Interviewer: What is the target, and which site are we considering?

Designer: It is a transporter from Methylovulum, possibly just one domain of it. The site spans strands, loops and part of a helix.

Interviewer: The target sequence is: MNTSEVNGHNQIKGKIRTIHTRDVLSEIELDTAAGIITSIITTSSLKTLGLAVGQEAVALVKTTQFALAKP

The starting binder, a 124-residue nanobody, is: QVQLVESGGGLVQAGGSLRLSCAASRRSSILLQMAWFRQAPGKEREFVAKIRFLSGSTTYGDSVKGRFTISRDNAEYLVYLQMDSLKPEDTAVYYCAAGRTETGEVGEEEFDYWGQGTQVTVSS

Backbone model:
């Protein structure tokens, strides 16, 4: 069984470490093997999805949304 | 801006019970957690209890575990602290606190909004 199976999208597994709410949008920090990843969703979606600190979650990223830079 | 109003404090005999309430004002939908802290004269402010709104989970300070219960009205941002088996050492000003950020840690830094406090006095 492989939880990374998503239709053409990358999956990055992690644990929700921080949630910060604003009126319309909320920020979620996901602690992953690749470091801390920030996701922004609507505040209403945050409450509807039932996301909470300490839960495991999967960040979904399209390959066209990665950018590369030299260090 | 969120304002917090505590109520329910007072004088009670040791062994008795008291229920504190904390109501959050407008824009309370951005709150992720609410908590109670207390401060006795000459002491540092002490964590008492918190409730996380998204998970429903609760956390208690060691000195109140098993005697105090934090709870929430599901329809409102109204939080209660039920204090049972009260002792004279529970005498303090009790502060309600609320925060928009949750990190899984416990500390005053997680809370953005604070009430003015309500006095609880437990007599022998």
């Amino acid at each position: 069984m492989n939880t990374s199976e998503v239709n053409g999208h990358n999956q990055i597994k992690g644990k929700i470490r921080t949630i910060h709410t604003r009126d319309v949008l909320s920020e979620i920090e996901l602690d992953t093997a690749a470091g801390i990843i920030t996701s922004i969703i609507t505040t209403s979606s945050l409450k509807t999805l039932g996301l909470a600190v300490g839960q495991e979650a999967v960040a979904l990223v399209k390959t066209t949304q990665f950018a590369l830079a030299k260090p | 801006q969120v304002q917090l109003v505590e109520s329910g404090g007072g004088l009670v005999q040791a062994g008795g019970s008291l229920r504190l309430s904390c109501a959050a004002s407008r824009r309370s939908s951005i709150l992720l957690q609410m908590a109670w802290f207390r401060q006795a004269p000459g002491k540092e402010r002490e964590f008492v209890a918190k409730i996380r709104f998204l998970s429903g989970s609760t956390t208690y300070g060691d000195s109140v575990k098993g005697r105090f219960t934090i709870s929430r009205d599901n329809a409102e941002y109204l939080v209660y602290l039920q204090m049972d088996s009260l002792k004279p050492e529970d005498t303090a000003v009790y502060y309600c606190a609320a925060g928009r950020t949750e990190t899984g840690e416990v500390g005053e830094e997680e809370f953005d909004y604070w009430g003015q406090g309500t006095q609880v006095t437990v007599s022998s």

Designer: All structures and outcomes here are computed, not measured. Numbering is sequential along each chain, and CDR1, CDR2 and CDR3 are the nanobody's binding loops.

Interviewer: Is a candidate with asparagine in place of Leu32, tyrosine in place of Gly104 and leucine in place of Glu105 likely to bind more strongly?

Designer: No, binding is predicted to weaken. Neither the start nor this CDR1 and CDR3 variant docks convincingly, so contacts cannot say why.

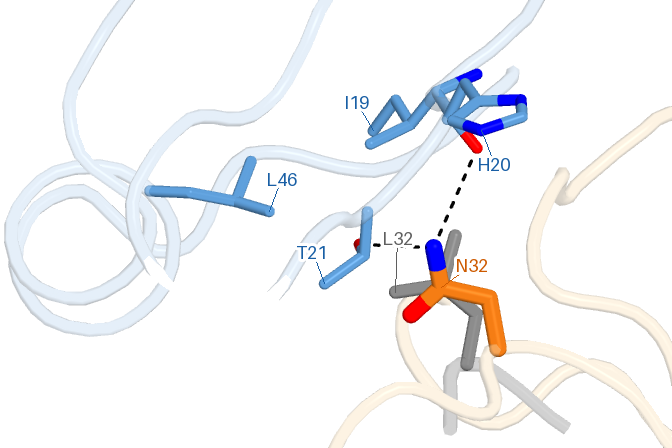
Asparagine in place of Leu32 near target Ile19, His20, Thr21 and Leu46, with the old side chain gray, the new orange and the target blue. Here and below, any dashes link polar atoms that lie close in one sampled model; the description keeps to bonds found in a majority of the models.

Interviewer: Does tryptophan in place of Ser55, in CDR2, gain or lose affinity?

Designer: It loses predicted affinity, and the binder still has no reliable placement.

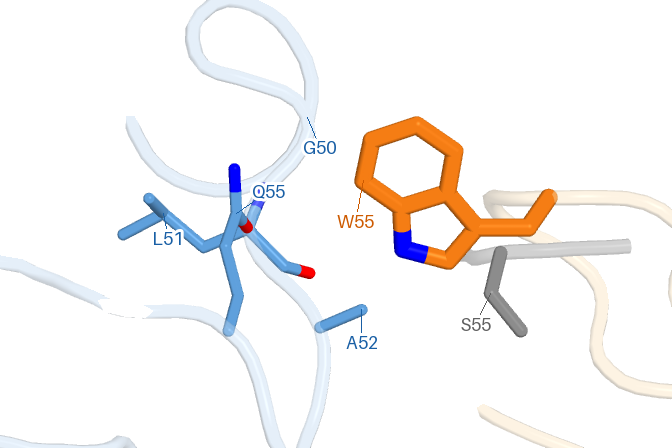
Tryptophan in place of Ser55, with target Gly50, Leu51 and Ala52.

Interviewer: Tighter or looser with asparagine in place of Arg27, leucine in place of Thr101 and aspartate in place of Thr103?

Designer: Looser, as modelled. These CDR1 and CDR3 mutations yield no trustworthy interface to interpret.

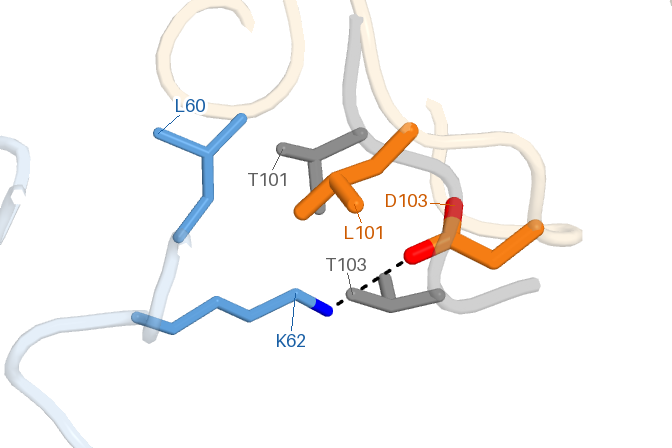
Leucine in place of Thr101 and aspartate in place of Thr103 near target Leu60 and Lys62, with the old binder overlaid on the new pose.

Interviewer: Does threonine in place of Leu32 improve affinity?

Designer: No, computed affinity drops. This smaller, polar side chain leaves the docking uncertain.

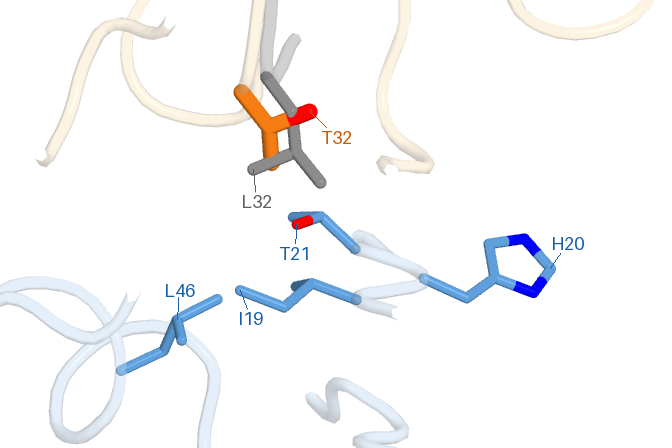
Threonine in place of Leu32, with target Ile19, His20 and Thr21.

Interviewer: Could serine in place of Gly104 weaken the interaction?

Designer: Yes, that is the prediction, though no dependable structure explains it. The start remains the current lead.

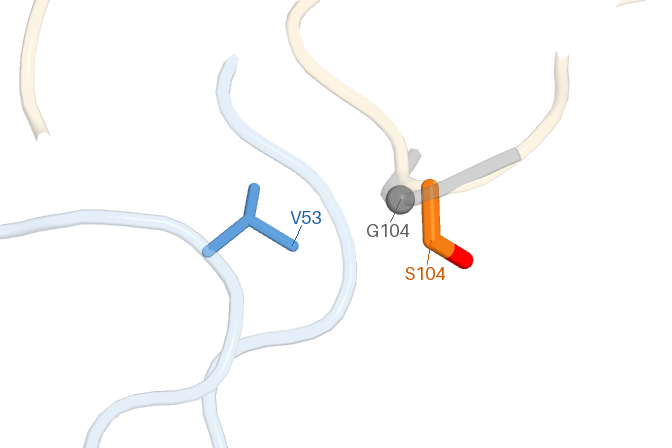
Serine in place of Gly104, with target Val53.

Interviewer: What happens with arginine in place of Ile30, methionine in place of Arg52 and tyrosine in place of Gly104?

Designer: Predicted binding increases greatly, making this the current lead. A credible complex appears, in which CDR1's Arg30 forms a salt bridge with target Asp23, rests against Arg22 and hydrogen-bonds through its backbone to Thr21. Met52 in CDR2 and Tyr104 in CDR3 both meet target Val53. Charge pairing and covering that hydrophobic valine plausibly help, but no mutation can be credited alone.

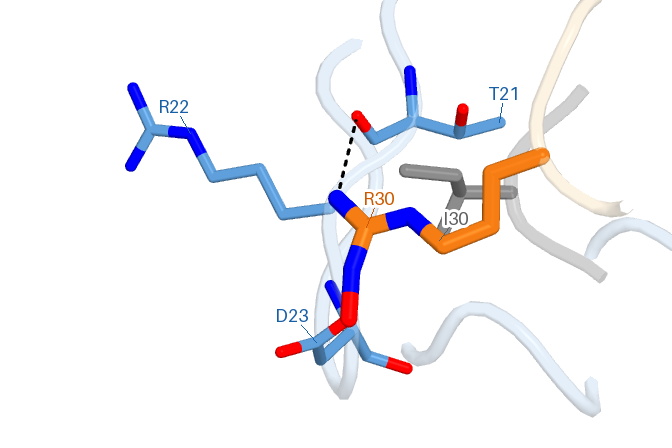
Arginine in place of Ile30, with target Thr21, Arg22 and Asp23.

Interviewer: Are isoleucine in place of Leu32, lysine in place of Arg100 and aspartate in place of Glu102 likely to strengthen binding?

Designer: No, modelled binding weakens sharply, and the docking becomes unreliable. In the current lead, Leu32 touches target Ile19 and Thr21, while Arg100 and Glu102 pair backbones with target Thr21 and Ile19, respectively. The mutations preserve charge, suggesting that shape and reach matter.

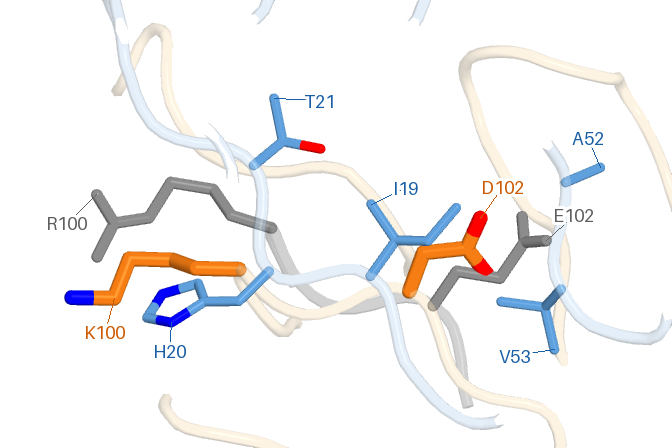
Aspartate in place of Glu102 and lysine in place of Arg100, with target Ile19, His20, Thr21 and Val53.

Interviewer: Does tyrosine in place of Arg100 gain or lose affinity?

Designer: It gains predicted affinity and becomes the current lead. Tyr100 gives up arginine's contact with target His20, keeps the backbone pairing with Thr21 and adds a hydrogen bond from its backbone to that threonine. Perhaps the loop sits better, since the ring shows no contact of its own.

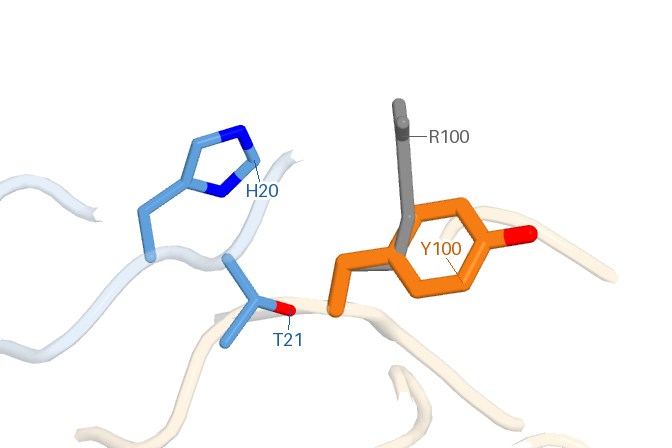
Tyrosine in place of Arg100, with target His20 and Thr21.

Interviewer: Tighter or looser with asparagine in place of Leu32, arginine in place of Thr101 and leucine in place of Glu105?

Designer: Much looser, by prediction. Asn32 trades hydrophobic packing for a hydrogen bond to target Thr21's backbone, Arg101 lies against target Thr18 and His20, and Leu105 meets target Arg17. Binder Thr103 gains contacts, but Arg30 loses its hydrogen bonds to target Thr21 and its packing against Arg22. That loss, or removing a negative charge near target Arg17, may be the cost.

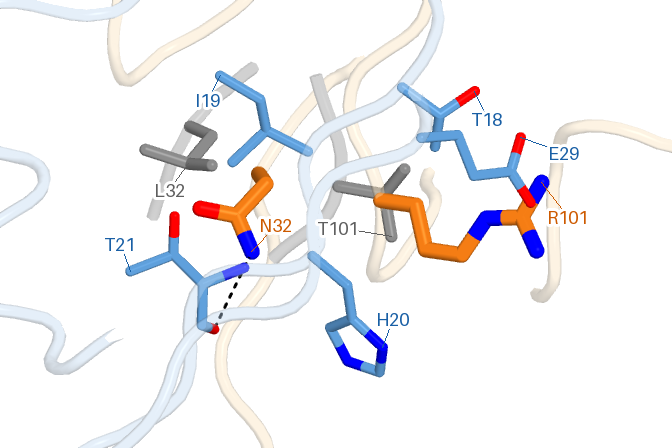
Arginine in place of Thr101 and asparagine in place of Leu32, with target Thr18, His20 and Thr21.

Interviewer: Do glutamine in place of Leu32, alanine in place of Met52 and glutamine in place of Thr101 improve affinity?

Designer: No, computed affinity drops steeply, with no convincing complex. Alanine may fall short of target Val53, but Leu32's packing and Thr101's hydrogen bond to target His20 are also at stake.

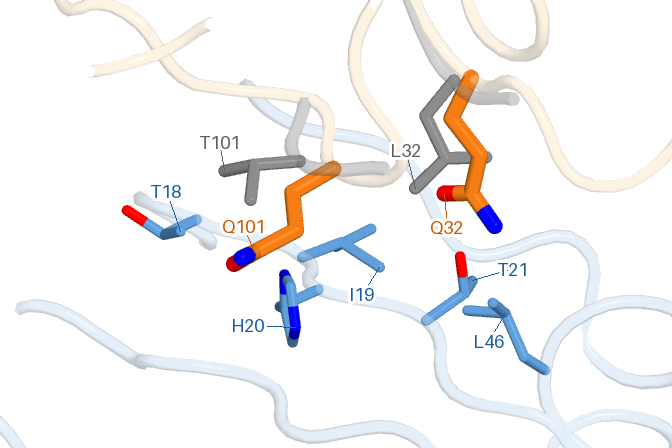
Glutamine in place of both Leu32 and Thr101, overlaid on the earlier pose near target Ile19, His20 and Thr21.

Interviewer: Could serine in place of Arg30, aspartate in place of Tyr100 and leucine in place of Tyr104 weaken the interaction?

Designer: Yes, the predicted loss is large, and placement becomes uncertain. Serine cannot keep the salt bridge to target Asp23, and two aromatic rings go as well, so the cause is unresolved.

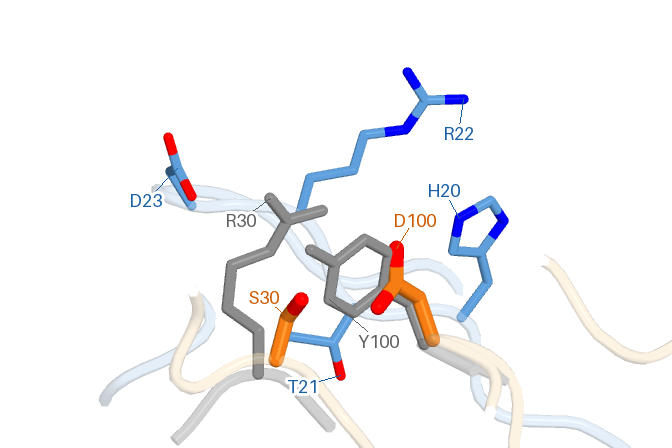
Serine in place of Arg30 and aspartate in place of Tyr100, with target His20 through Asp23.

Interviewer: What happens with only arginine in place of Thr101?

Designer: Predicted binding stays about level, so the current lead stands. A hydrogen bond to target His20 gives way to packing, and binder Thr103 picks up target Thr18, apparently an even trade.

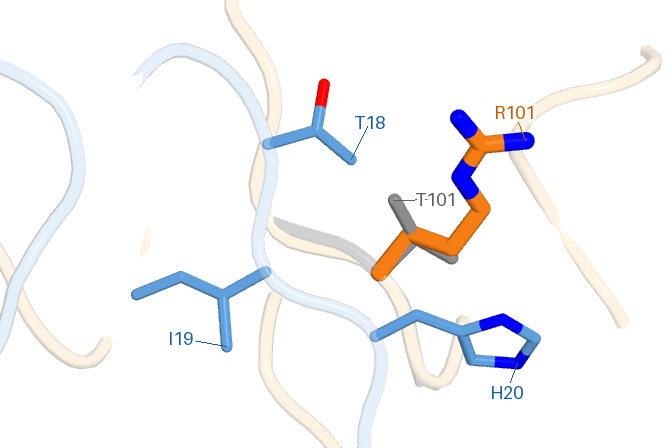
Arginine in place of Thr101, with target Thr18, Ile19 and His20.

Interviewer: Are proline in place of Leu32, phenylalanine in place of Tyr100 and glutamine in place of Glu102 likely to strengthen binding?

Designer: No, expect far weaker binding, without a settled pose. Proline might distort CDR1, or glutamine might alter Glu102's hydrogen bond to target Val53's backbone.

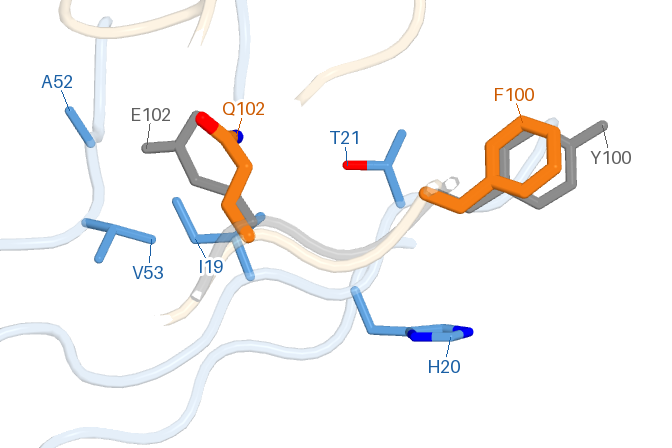
Glutamine in place of Glu102 and phenylalanine in place of Tyr100, with target Ile19, Thr21 and Val53.

Interviewer: Is affinity gained or lost with asparagine in place of Leu32, tryptophan in place of Ser55 and arginine in place of Thr101?

Designer: Gained, as modelled, and all three enter the current lead. Ser55 only grazes target Ala52 and Val53, whereas Trp55 spreads across Lys47, Gly50 and Ala52 and hydrogen-bonds to Leu51's backbone. Binder Leu54 also reaches target Lys47. Asn32 bonds to target Thr21, Arg101 meets target Thr18 and His20, and Arg30 keeps only its salt bridge.

The earlier candidate with Asn32 and Arg101 fares badly, so adding Trp55, keeping Glu105 or both probably make the difference. Yet Trp55 alone sets the start back, suggesting that it needs an established interface.

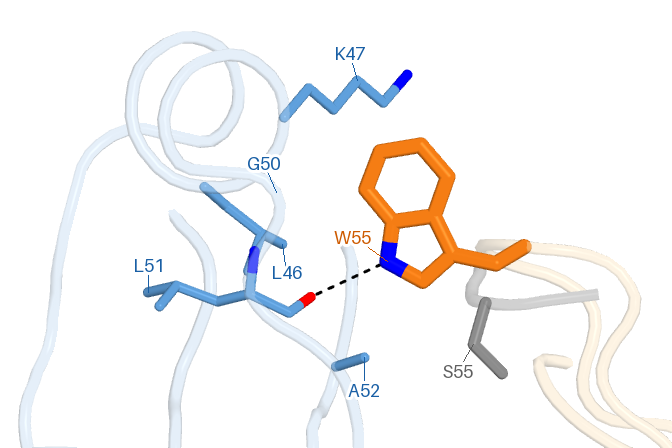
Tryptophan in place of Ser55 near target Lys47, Gly50, Leu51 and Ala52, with the old binder overlaid on the new pose.

Interviewer: Tighter or looser with glutamate in place of Leu54, tyrosine in place of Glu102 and glutamine in place of Tyr104?

Designer: Far looser in the prediction, with no reliable docking. Leu54 lies against target Ile19, Leu46 and Lys47, a largely hydrophobic patch where a charge may be costly. Tyr104 covers target Lys15 through Arg17 and Val53 and hydrogen-bonds to Asp31, which glutamine may not match. Tyr102 could also crowd the interface.

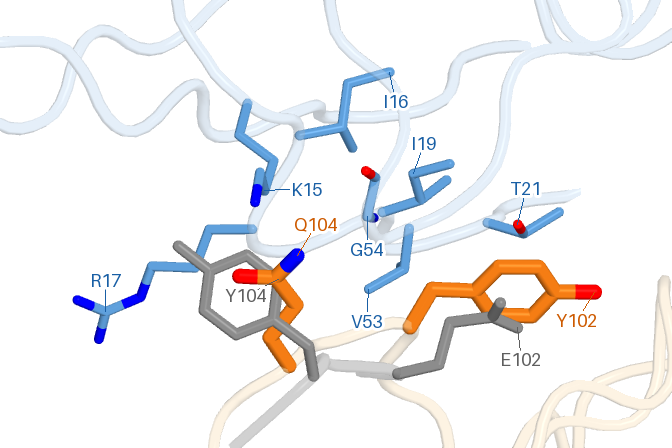
Glutamine in place of Tyr104 and tyrosine in place of Glu102, with target Lys15, Arg17, Ile19 and Val53.

Interviewer: Do asparagine in place of Arg30, methionine in place of Trp55 and leucine in place of Arg101 improve affinity?

Designer: No, predicted affinity falls heavily, and the pose is doubtful. Losing Arg30's salt bridge and Trp55's broad ring could each contribute, as could altered packing against target Thr18 and His20.

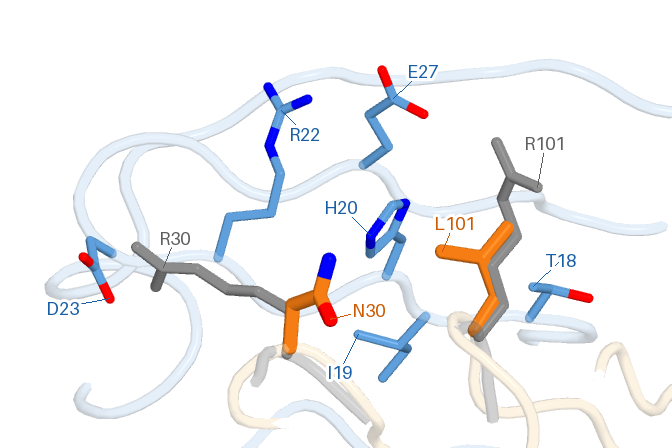
Leucine in place of Arg101 and asparagine in place of Arg30, overlaid on the earlier pose near target Thr18, His20 and Asp23.

Interviewer: Could phenylalanine in place of Arg30, tryptophan in place of Glu102 and aspartate in place of Glu110 weaken the interaction?

Designer: Yes, severely, as computed, leaving no clear placement. Phenylalanine cannot pair charges with target Asp23, tryptophan may crowd target Ile19 and Val53, and the shorter aspartate may strain CDR3's salt bridge to target Arg17.

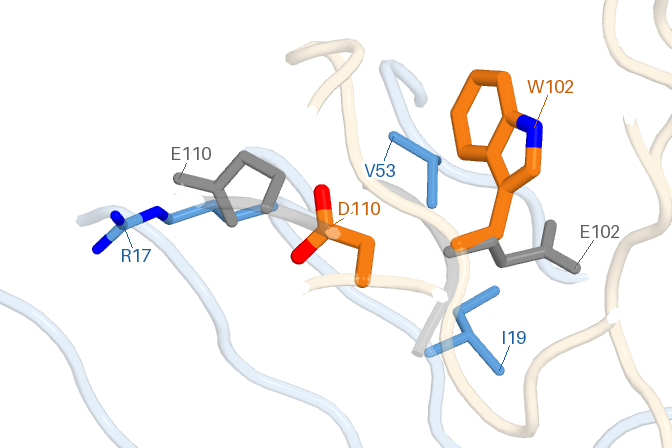
Tryptophan in place of Glu102 and aspartate in place of Glu110, with target Arg17, Ile19 and Val53.

Interviewer: What happens with tyrosine in place of both Trp55 and Glu102, and glutamine in place of Glu110?

Designer: Modelled binding decreases greatly, and the complex becomes uncertain. Glutamine lacks the charge to pair with target Arg17, while the tyrosines may fit poorly where Trp55 and Glu102 sit.

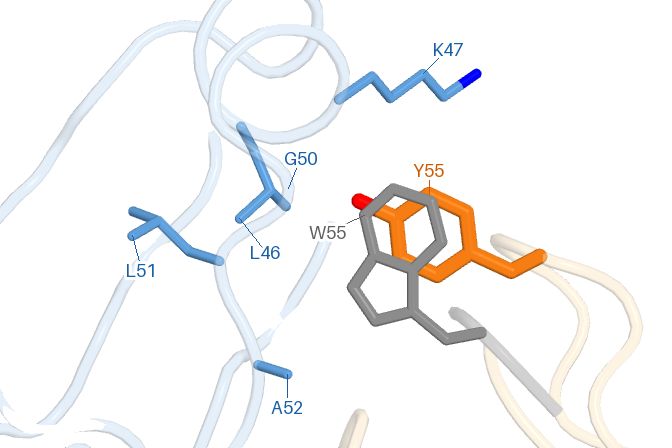
Tyrosine in place of Trp55, with target Lys47, Gly50, Leu51 and Ala52.

Interviewer: Which candidate is best overall?

Designer: The one carrying Arg30, Asn32, Met52, Trp55, Tyr100, Arg101 and Tyr104. It docks confidently and is predicted to bind far better than the start.

Its sequence is: QVQLVESGGGLVQAGGSLRLSCAASRRSSRLNQMAWFRQAPGKEREFVAKIMFLWGSTTYGDSVKGRFTISRDNAEYLVYLQMDSLKPEDTAVYYCAAGYRETYEVGEEEFDYWGQGTQVTVSS

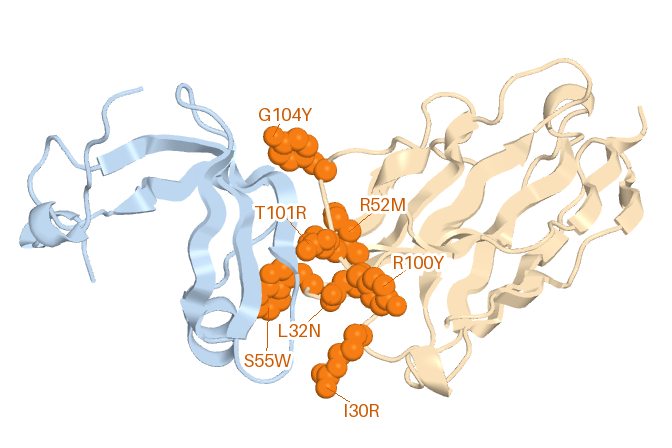
The whole final complex, with the target pale blue, the binder pale orange and side chains that differ from the start as orange spheres.

Interviewer: What does this target want from a binder?

Designer: The predictions favor a CDR3 running along the target's strand, with Glu102 and Tyr104 pairing backbones with target Ile19 and Arg17, and Arg101 and Thr103 resting against target Thr18. Complementary charges flank it: binder Arg30 for target Asp23, and binder Glu105 and Glu110 for target Arg17. Polar Asn32 bonds to target Thr21, though it is not helpful in every setting.

They also favor hydrophobic and aromatic cover: Met52 and Tyr104 over target Val53, Leu54 against target Ile19 and Leu46, and Trp55 across target Lys47, Gly50 and Ala52. They disfavor candidates that remove those charges, shrink that cover or replace Glu102, although those mutations come in groups, so their individual costs remain inferences.